# Changes to a minibinder against a DUF2555 domain-containing protein

The target was a DUF2555 domain-containing protein from Cyanophyceae.

Target sequence: MMKTSSISRQNIAAMSAIDVSELATRLEQDNYTHVFDGLQDWHLLRAIAFQRPELVEPYIHLLDLEPYDES

Starting binder sequence: SPLLRKILRMMRRWIREFDRLMEEELEEGGATERILRARFRAFVERILAEIDREAQKAADDPAFVRSVSRAIRKFYKKLEHILFRAIRRLQ

This is the structural model for those sequences.
Amino acid sequence: MMKTSSISRQNIAAMSAIDVSELATRLEQDNYTHVFDGLQDWHLLRAIAFQRPELVEPYIHLLDLEPYDES
Amino acid sequence: SPLLRKILRMMRRWIREFDRLMEEELEEGGATERILRARFRAFVERILAEIDREAQKAADDPAFVRSVSRAIRKFYKKLEHILFRAIRRLQ
Repeated sequence: MMKTSSISRQNIAAMSAIDVSELATRLEQDNYTHVFDGLQDWHLLRAIAFQRPELVEPYIHLLDLEPYDES
Repeated sequence: SPLLRKILRMMRRWIREFDRLMEEELEEGGATERILRARFRAFVERILAEIDREAQKAADDPAFVRSVSRAIRKFYKKLEHILFRAIRRLQ
């Protein structure tokens, strides 16, 4: 099984606003074809928010997930 | 879906198990942030492998994959909250 952090490595310094917009669209559509891809995209967006917060400002709502429900 | 319900039950059990693991580390003394984070990484690696194995049984069902993918993110965030709570108790 792939480790989430190692397979999601990207050069955040080289990312454009368009790259982040495409990432946000995938997270918003939530139509992933593999069970771990959403987790990987979510981790990437969080890493971008830490390193280059200005790029993520329009998408901060995508980071604010409700934790798993105990029901 | 019976498989989805099984995976969700596994997640609930793992949340309780991880919560107990953090409490045990704190009670034993000598816990550090580095140790707690190492326990988290090992725990997550193991459980994601188990989810992957179970999810492969219905990997061609788009609705199932979407449901599990969404559940995994929320589940990860819950484990992370438990970890951070434990780290704060060290400080």

Every structure and every effect on binding described here was predicted by computation rather than measured.

1. The first candidate combined E45D, A71M, K77E and K78G. On binder helix 3, K77 had rested against target W42 and L65, hydrogen-bonding to the latter's backbone, and K78 against target Y68. E45 had only grazed target M1, and A71 had no lasting partner. The set was predicted to weaken binding. E77 kept the packing without the hydrogen bond, while binder positions 8, 11, 12 and 78 all lost target Y68. That loosening may explain the result, though no single change could be blamed.

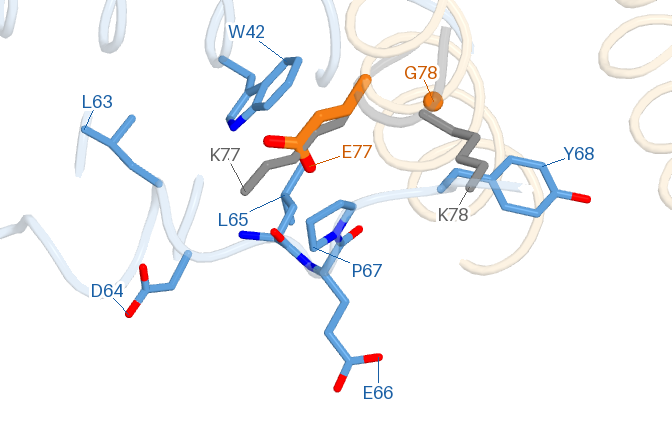
K77E and K78G near target W42, L65 and Y68, with old side chains gray, new ones orange and target residues blue. Here and below, any dashes link polar atoms that lie close in one sampled model; the description keeps to bonds found in a majority of the models.

2. Y76E replaced a helix 3 tyrosine that lay against target L39 and H43. The candidate was inferior by the score to the starting design, which remained the reference. Glutamate hydrogen-bonded to H43 but gave up the packing, suggesting that a polar link could not replace the ring's broad surface.

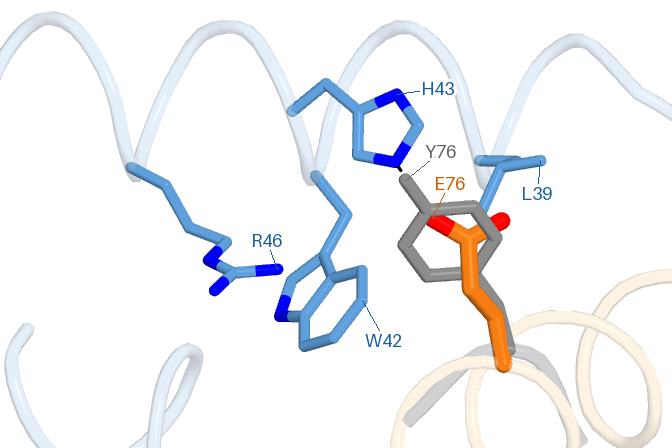
Y76E beside target L39, W42, H43 and R46.

3. D52G removed a helix 2 side chain that sat against target F36. This was predicted to strengthen binding, and the candidate became the reference. Glycine hardly reached F36, so the benefit probably came from taking a charged group, which is costly to strip of water, away from a hydrophobic ring.

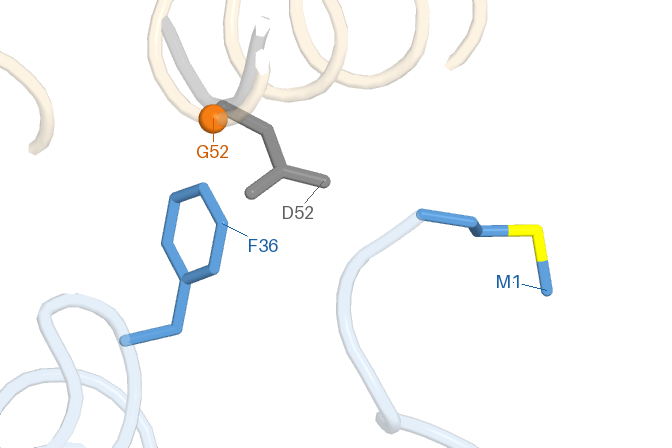
D52G with target M1 and F36.

4. L48A shortened another helix 2 residue in contact with target F36. Predicted binding was about the same, and the change was not kept. Alanine still met F36, binder I51 joined it there, and binder R66 gained packing and a hydrogen bond with target N31. These additions may have offset the smaller side chain.

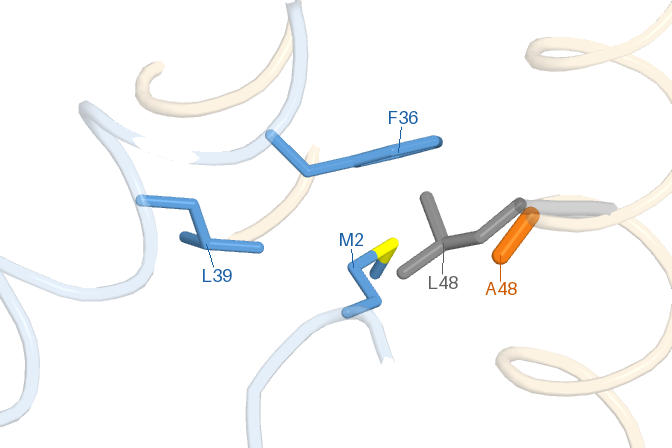
L48A with target M2, F36 and L39.

5. A55K put lysine where a helix 2 alanine had touched target V35. By the score, the candidate was far inferior. Lysine still contacted V35, and binder I51, R66 and H81 gained contacts, so lost interactions did not explain the drop. A long, charged residue may have been poorly accommodated beside the nonpolar valine.

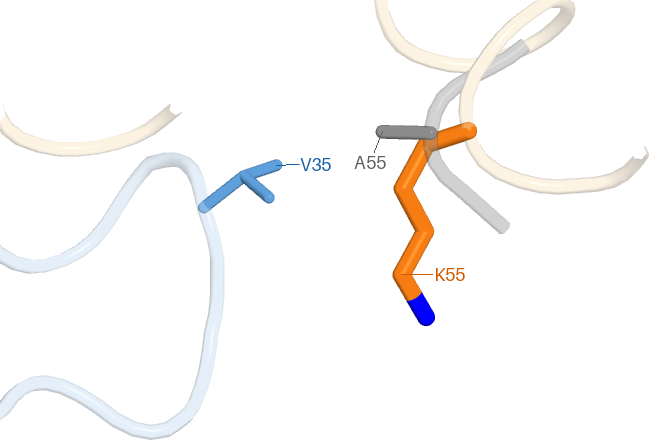
A55K next to target V35.

6. S69V, Y76K, K78F and E80W altered helix 3. S69 had contacted target V35, Y76 target L39 and H43, and K78 target Y68, while E80 had formed a salt bridge with target R46. Binding was predicted to weaken greatly, and the binder could not be placed reliably. Losing both the tyrosine ring and the salt bridge was a plausible cause, but the four effects could not be separated.

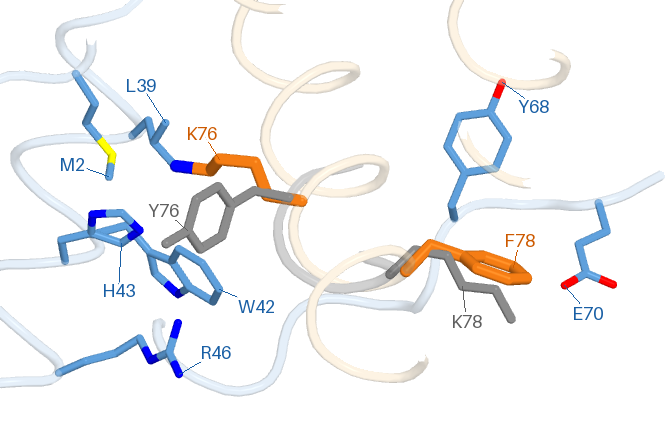
Y76K and K78F, superimposed on the reference pose, with target L39, H43 and Y68.

7. E45H, R73N, K74F and K78Q came next. Binder R73 had paired with target D30 and lain along target G38, L39 and W42. K74 had skimmed target L65, E66 and Y68, K78 had leaned on that same tyrosine, and E45 had no stable contact. The candidate was far inferior by the score. No dependable arrangement emerged, perhaps in part because asparagine had neither the charge nor the reach of R73.

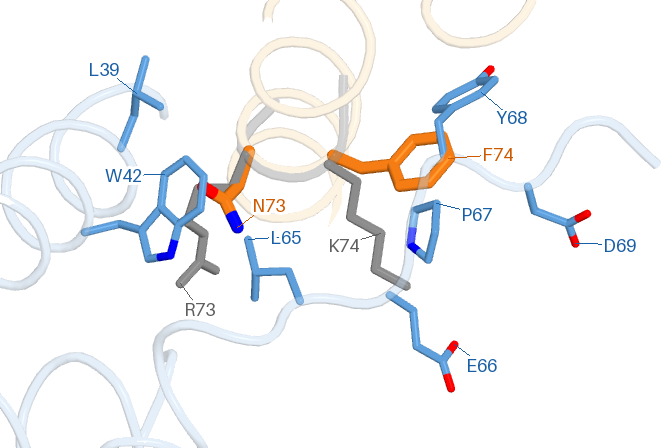
R73N and K74F, superimposed on the reference pose, with target L39, W42, L65 and Y68.

8. R70K exchanged one positive residue for another on helix 3, where arginine had lightly brushed target D30. The score was essentially level, and the reference kept arginine. Lysine formed a salt bridge with D30, but such a pair may add little when water competes for both charges.

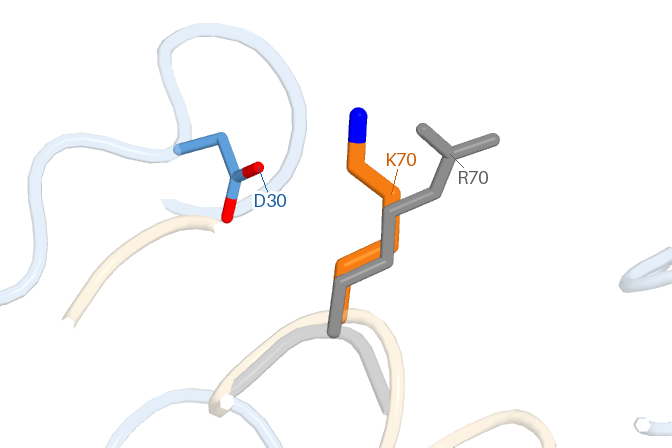
R70K with target D30.

9. E45D, now alone, shortened a helix 2 residue with no persistent target contact. It left predicted binding about where it was and was not carried forward. Aspartate also found no partner, consistent with a peripheral position. Binder R66 gained a hydrogen bond to target N31, and binder K74 a backbone one to target Y68, without evident benefit.

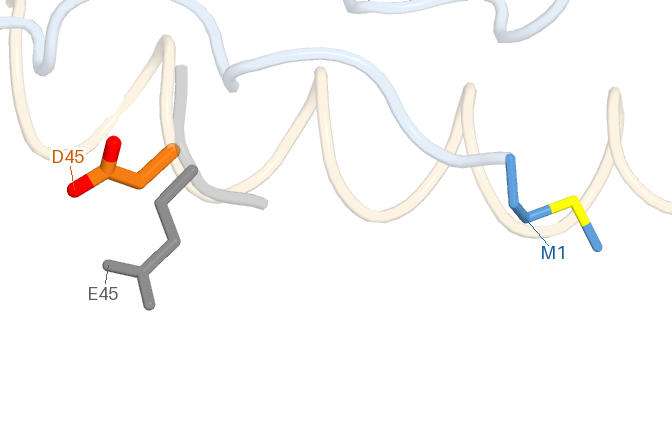
E45D with target M1.

10. R12F, L48W, I72Y and R73K spanned all three helices. R12 had touched target Y68, L48 target F36, and I72 target V35, F36 and L39, while R73 had engaged target D30, G38, L39 and W42. A large weakening of binding was predicted. The binder sat differently: W48 met target M2, L39, Q40 and H43, and Y72 met target L39 and W42 and hydrogen-bonded to H43. K73 retained only target W42, and F12 had no steady partner. The bulkier rings may not have fitted the original arrangement.

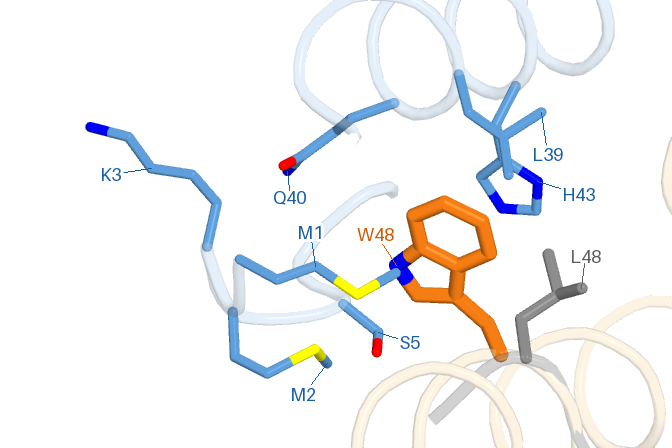
L48W with target M2, L39, Q40 and H43, the reference binder superimposed on the candidate's pose.

11. L8I, M11A and I15Y on helix 1 accompanied R66W on helix 3. L8 had made a backbone hydrogen bond to target Y68, M11 and I15 had packed against that tyrosine, and R66 had rested on target D30. The candidate proved far inferior by the score and had no trustworthy placement. Disturbed packing around Y68 or tryptophan's bulk beside a polar loop could have contributed.

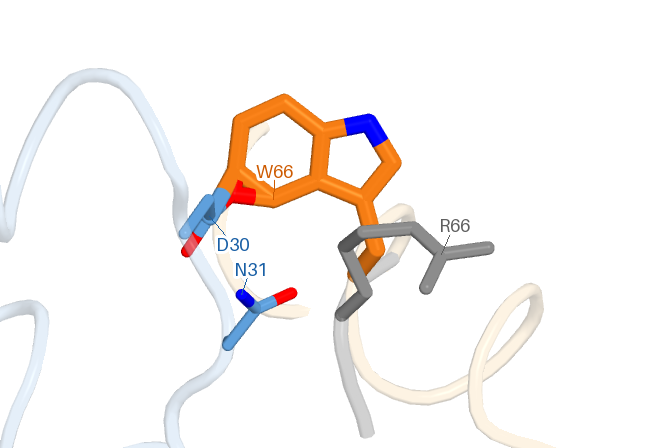
R66W beside target D30 and N31.

12. L8E, M11I, K74R and K77V were made together. L8 and M11 had engaged target Y68, K74 had only just reached target L65, E66 and Y68, and K77 had lain against target W42. The combination was predicted to strengthen binding and became the reference, retaining D52G. R74 now packed against L65 and Y68, with a hydrogen bond between its backbone and that of Y68, and V77 contacted target W42, L65 and P67. I11 held on to Y68, whereas E8 scarcely met it. Binder I15, R66 and R73 gained contacts with target E70, N31 and L65, respectively. Fuller nonpolar packing along the target's C-terminal loop probably helped, although the credit belonged to the whole set.

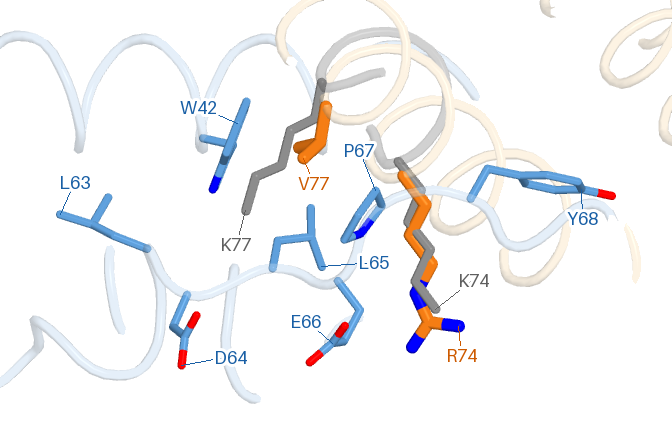
K74R and K77V with target W42, L65, P67 and Y68.

13. V77I added one carbon to the binder valine nestled among target W42, L65 and P67. The result was inferior by the score. Isoleucine kept all three partners, but binder R73 lost its contact with L65, suggesting that space was tight enough for a small addition to disturb a neighbor.

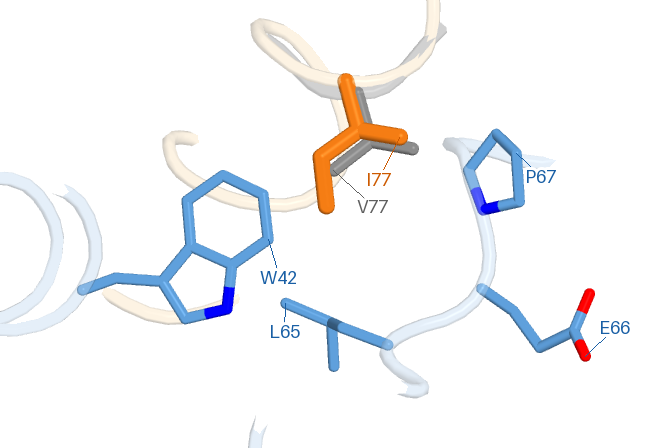
V77I among target W42, L65, E66 and P67.

14. This candidate carried L48F, S69W, R70G and R74Y. L48 had met target F36 and S69 target V35, while R70 had formed a salt bridge with target D30 and R74 had held target L65 and Y68. The changes were predicted to weaken binding sharply, leaving the binder's position uncertain. Crowding at position 69, the loss of two arginines and glycine's poor support of helices were all possible reasons.

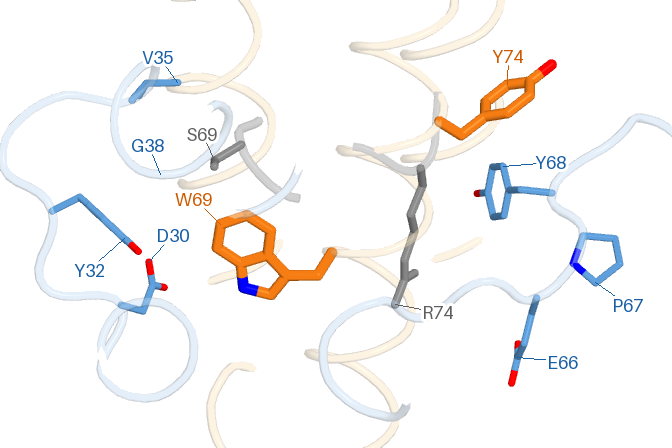
R74Y and S69W with target D30, V35, P67 and Y68.

15. Y76L replaced the binder ring that by now covered target L39, W42 and H43. The candidate was far inferior by the score. Leucine reached only L39, and new contacts from binder L48, R66 and R73 did not compensate. Together with Y76E, this suggested that neither hydrophobicity nor polarity alone sufficed, and that the site favored tyrosine's length and flat face.

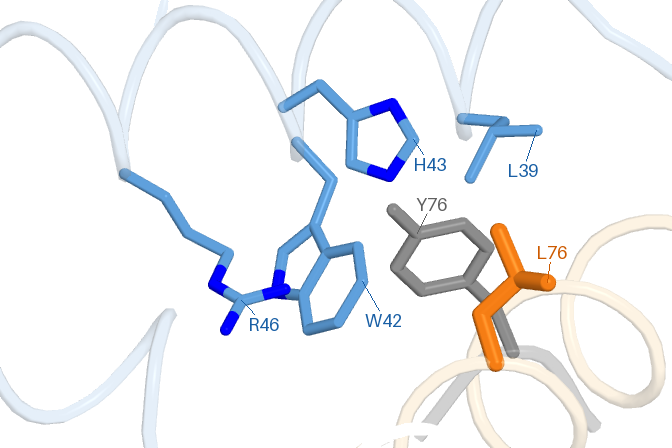
Y76L beside target L39, W42, H43 and R46.

16. R12M, V65M, R70E and E80P followed. R12 had contacted target E70, and V65 target T33, H34 and V35. Binder R70 and E80 had formed salt bridges with target D30 and R46, respectively. Predicted binding weakened greatly, and no reliable complex was obtained. The new glutamate may have repelled D30, while proline removed the partner of R46 and could have distorted helix 3.

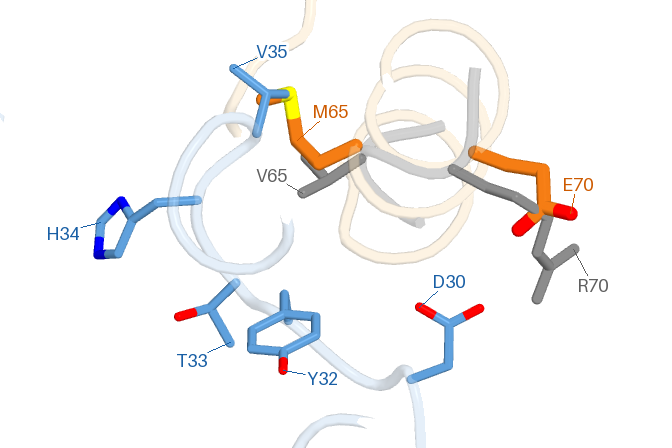
V65M and R70E, superimposed on the reference pose, with target D30, T33, H34 and V35.

17. G52F, V65F, V68D and A71L altered helices 2 and 3. G52 and A71 had made glancing contact with target F36 and Y68, respectively. V65 had sat against target T33, H34 and V35, and V68 against V35 too. By the score, this candidate was far inferior. F52 and L71 packed against F36 and Y68, but F65 only grazed target Y32 and T33, and D68 lay near the like-charged target D30. Despite some gains elsewhere, binder A55 and S69 lost V35, and binder I72 lost F36. Repulsion and disrupted hydrophobic packing probably outweighed the new contacts.

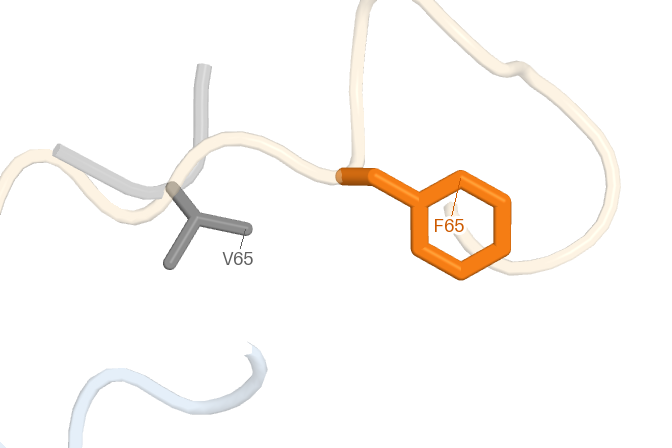
V65F, with the reference binder superimposed on the candidate's pose and no target residue drawn.

The best design was candidate 12, which carried L8E, M11I, D52G, K74R and K77V. It was far superior to the start by the score, and its interface was predicted with confidence.

Final binder sequence: SPLLRKIERMIRRWIREFDRLMEEELEEGGATERILRARFRAFVERILAEIGREAQKAADDPAFVRSVSRAIRRFYVKLEHILFRAIRRLQ

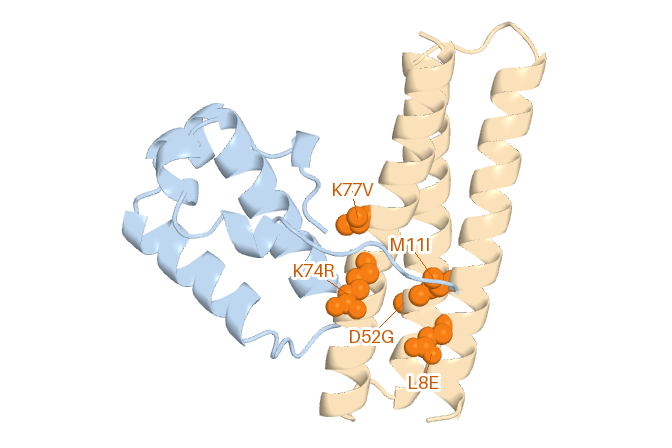
The final complex, with the target pale blue, the binder pale orange and side chains that differ from the start as orange spheres.

The predictions favored an interface carried mainly by binder helix 3. Around target V35, F36 and L39, they favored compact, mostly nonpolar binder residues: V65, V68, S69 and I72, supported by A55 and G52 on helix 2. Binder position 76 did best with tyrosine across target L39, W42 and H43, and position 77 with valine against target W42, L65 and P67.

The favored design also surrounded target Y68 with binder I11, I15 and R74, and matched charges through binder R70 and R73 at target D30 and binder E80 at target R46, although support for these features came mostly from combined changes. Modest changes at binder positions 45, 48 and 70 were tolerated. The predictions argued against aspartate at 52, lysine at 55, losing the ring at 76, enlarging valine 77 to isoleucine, and combinations that put bulky rings into closely packed sites or removed the salt bridges.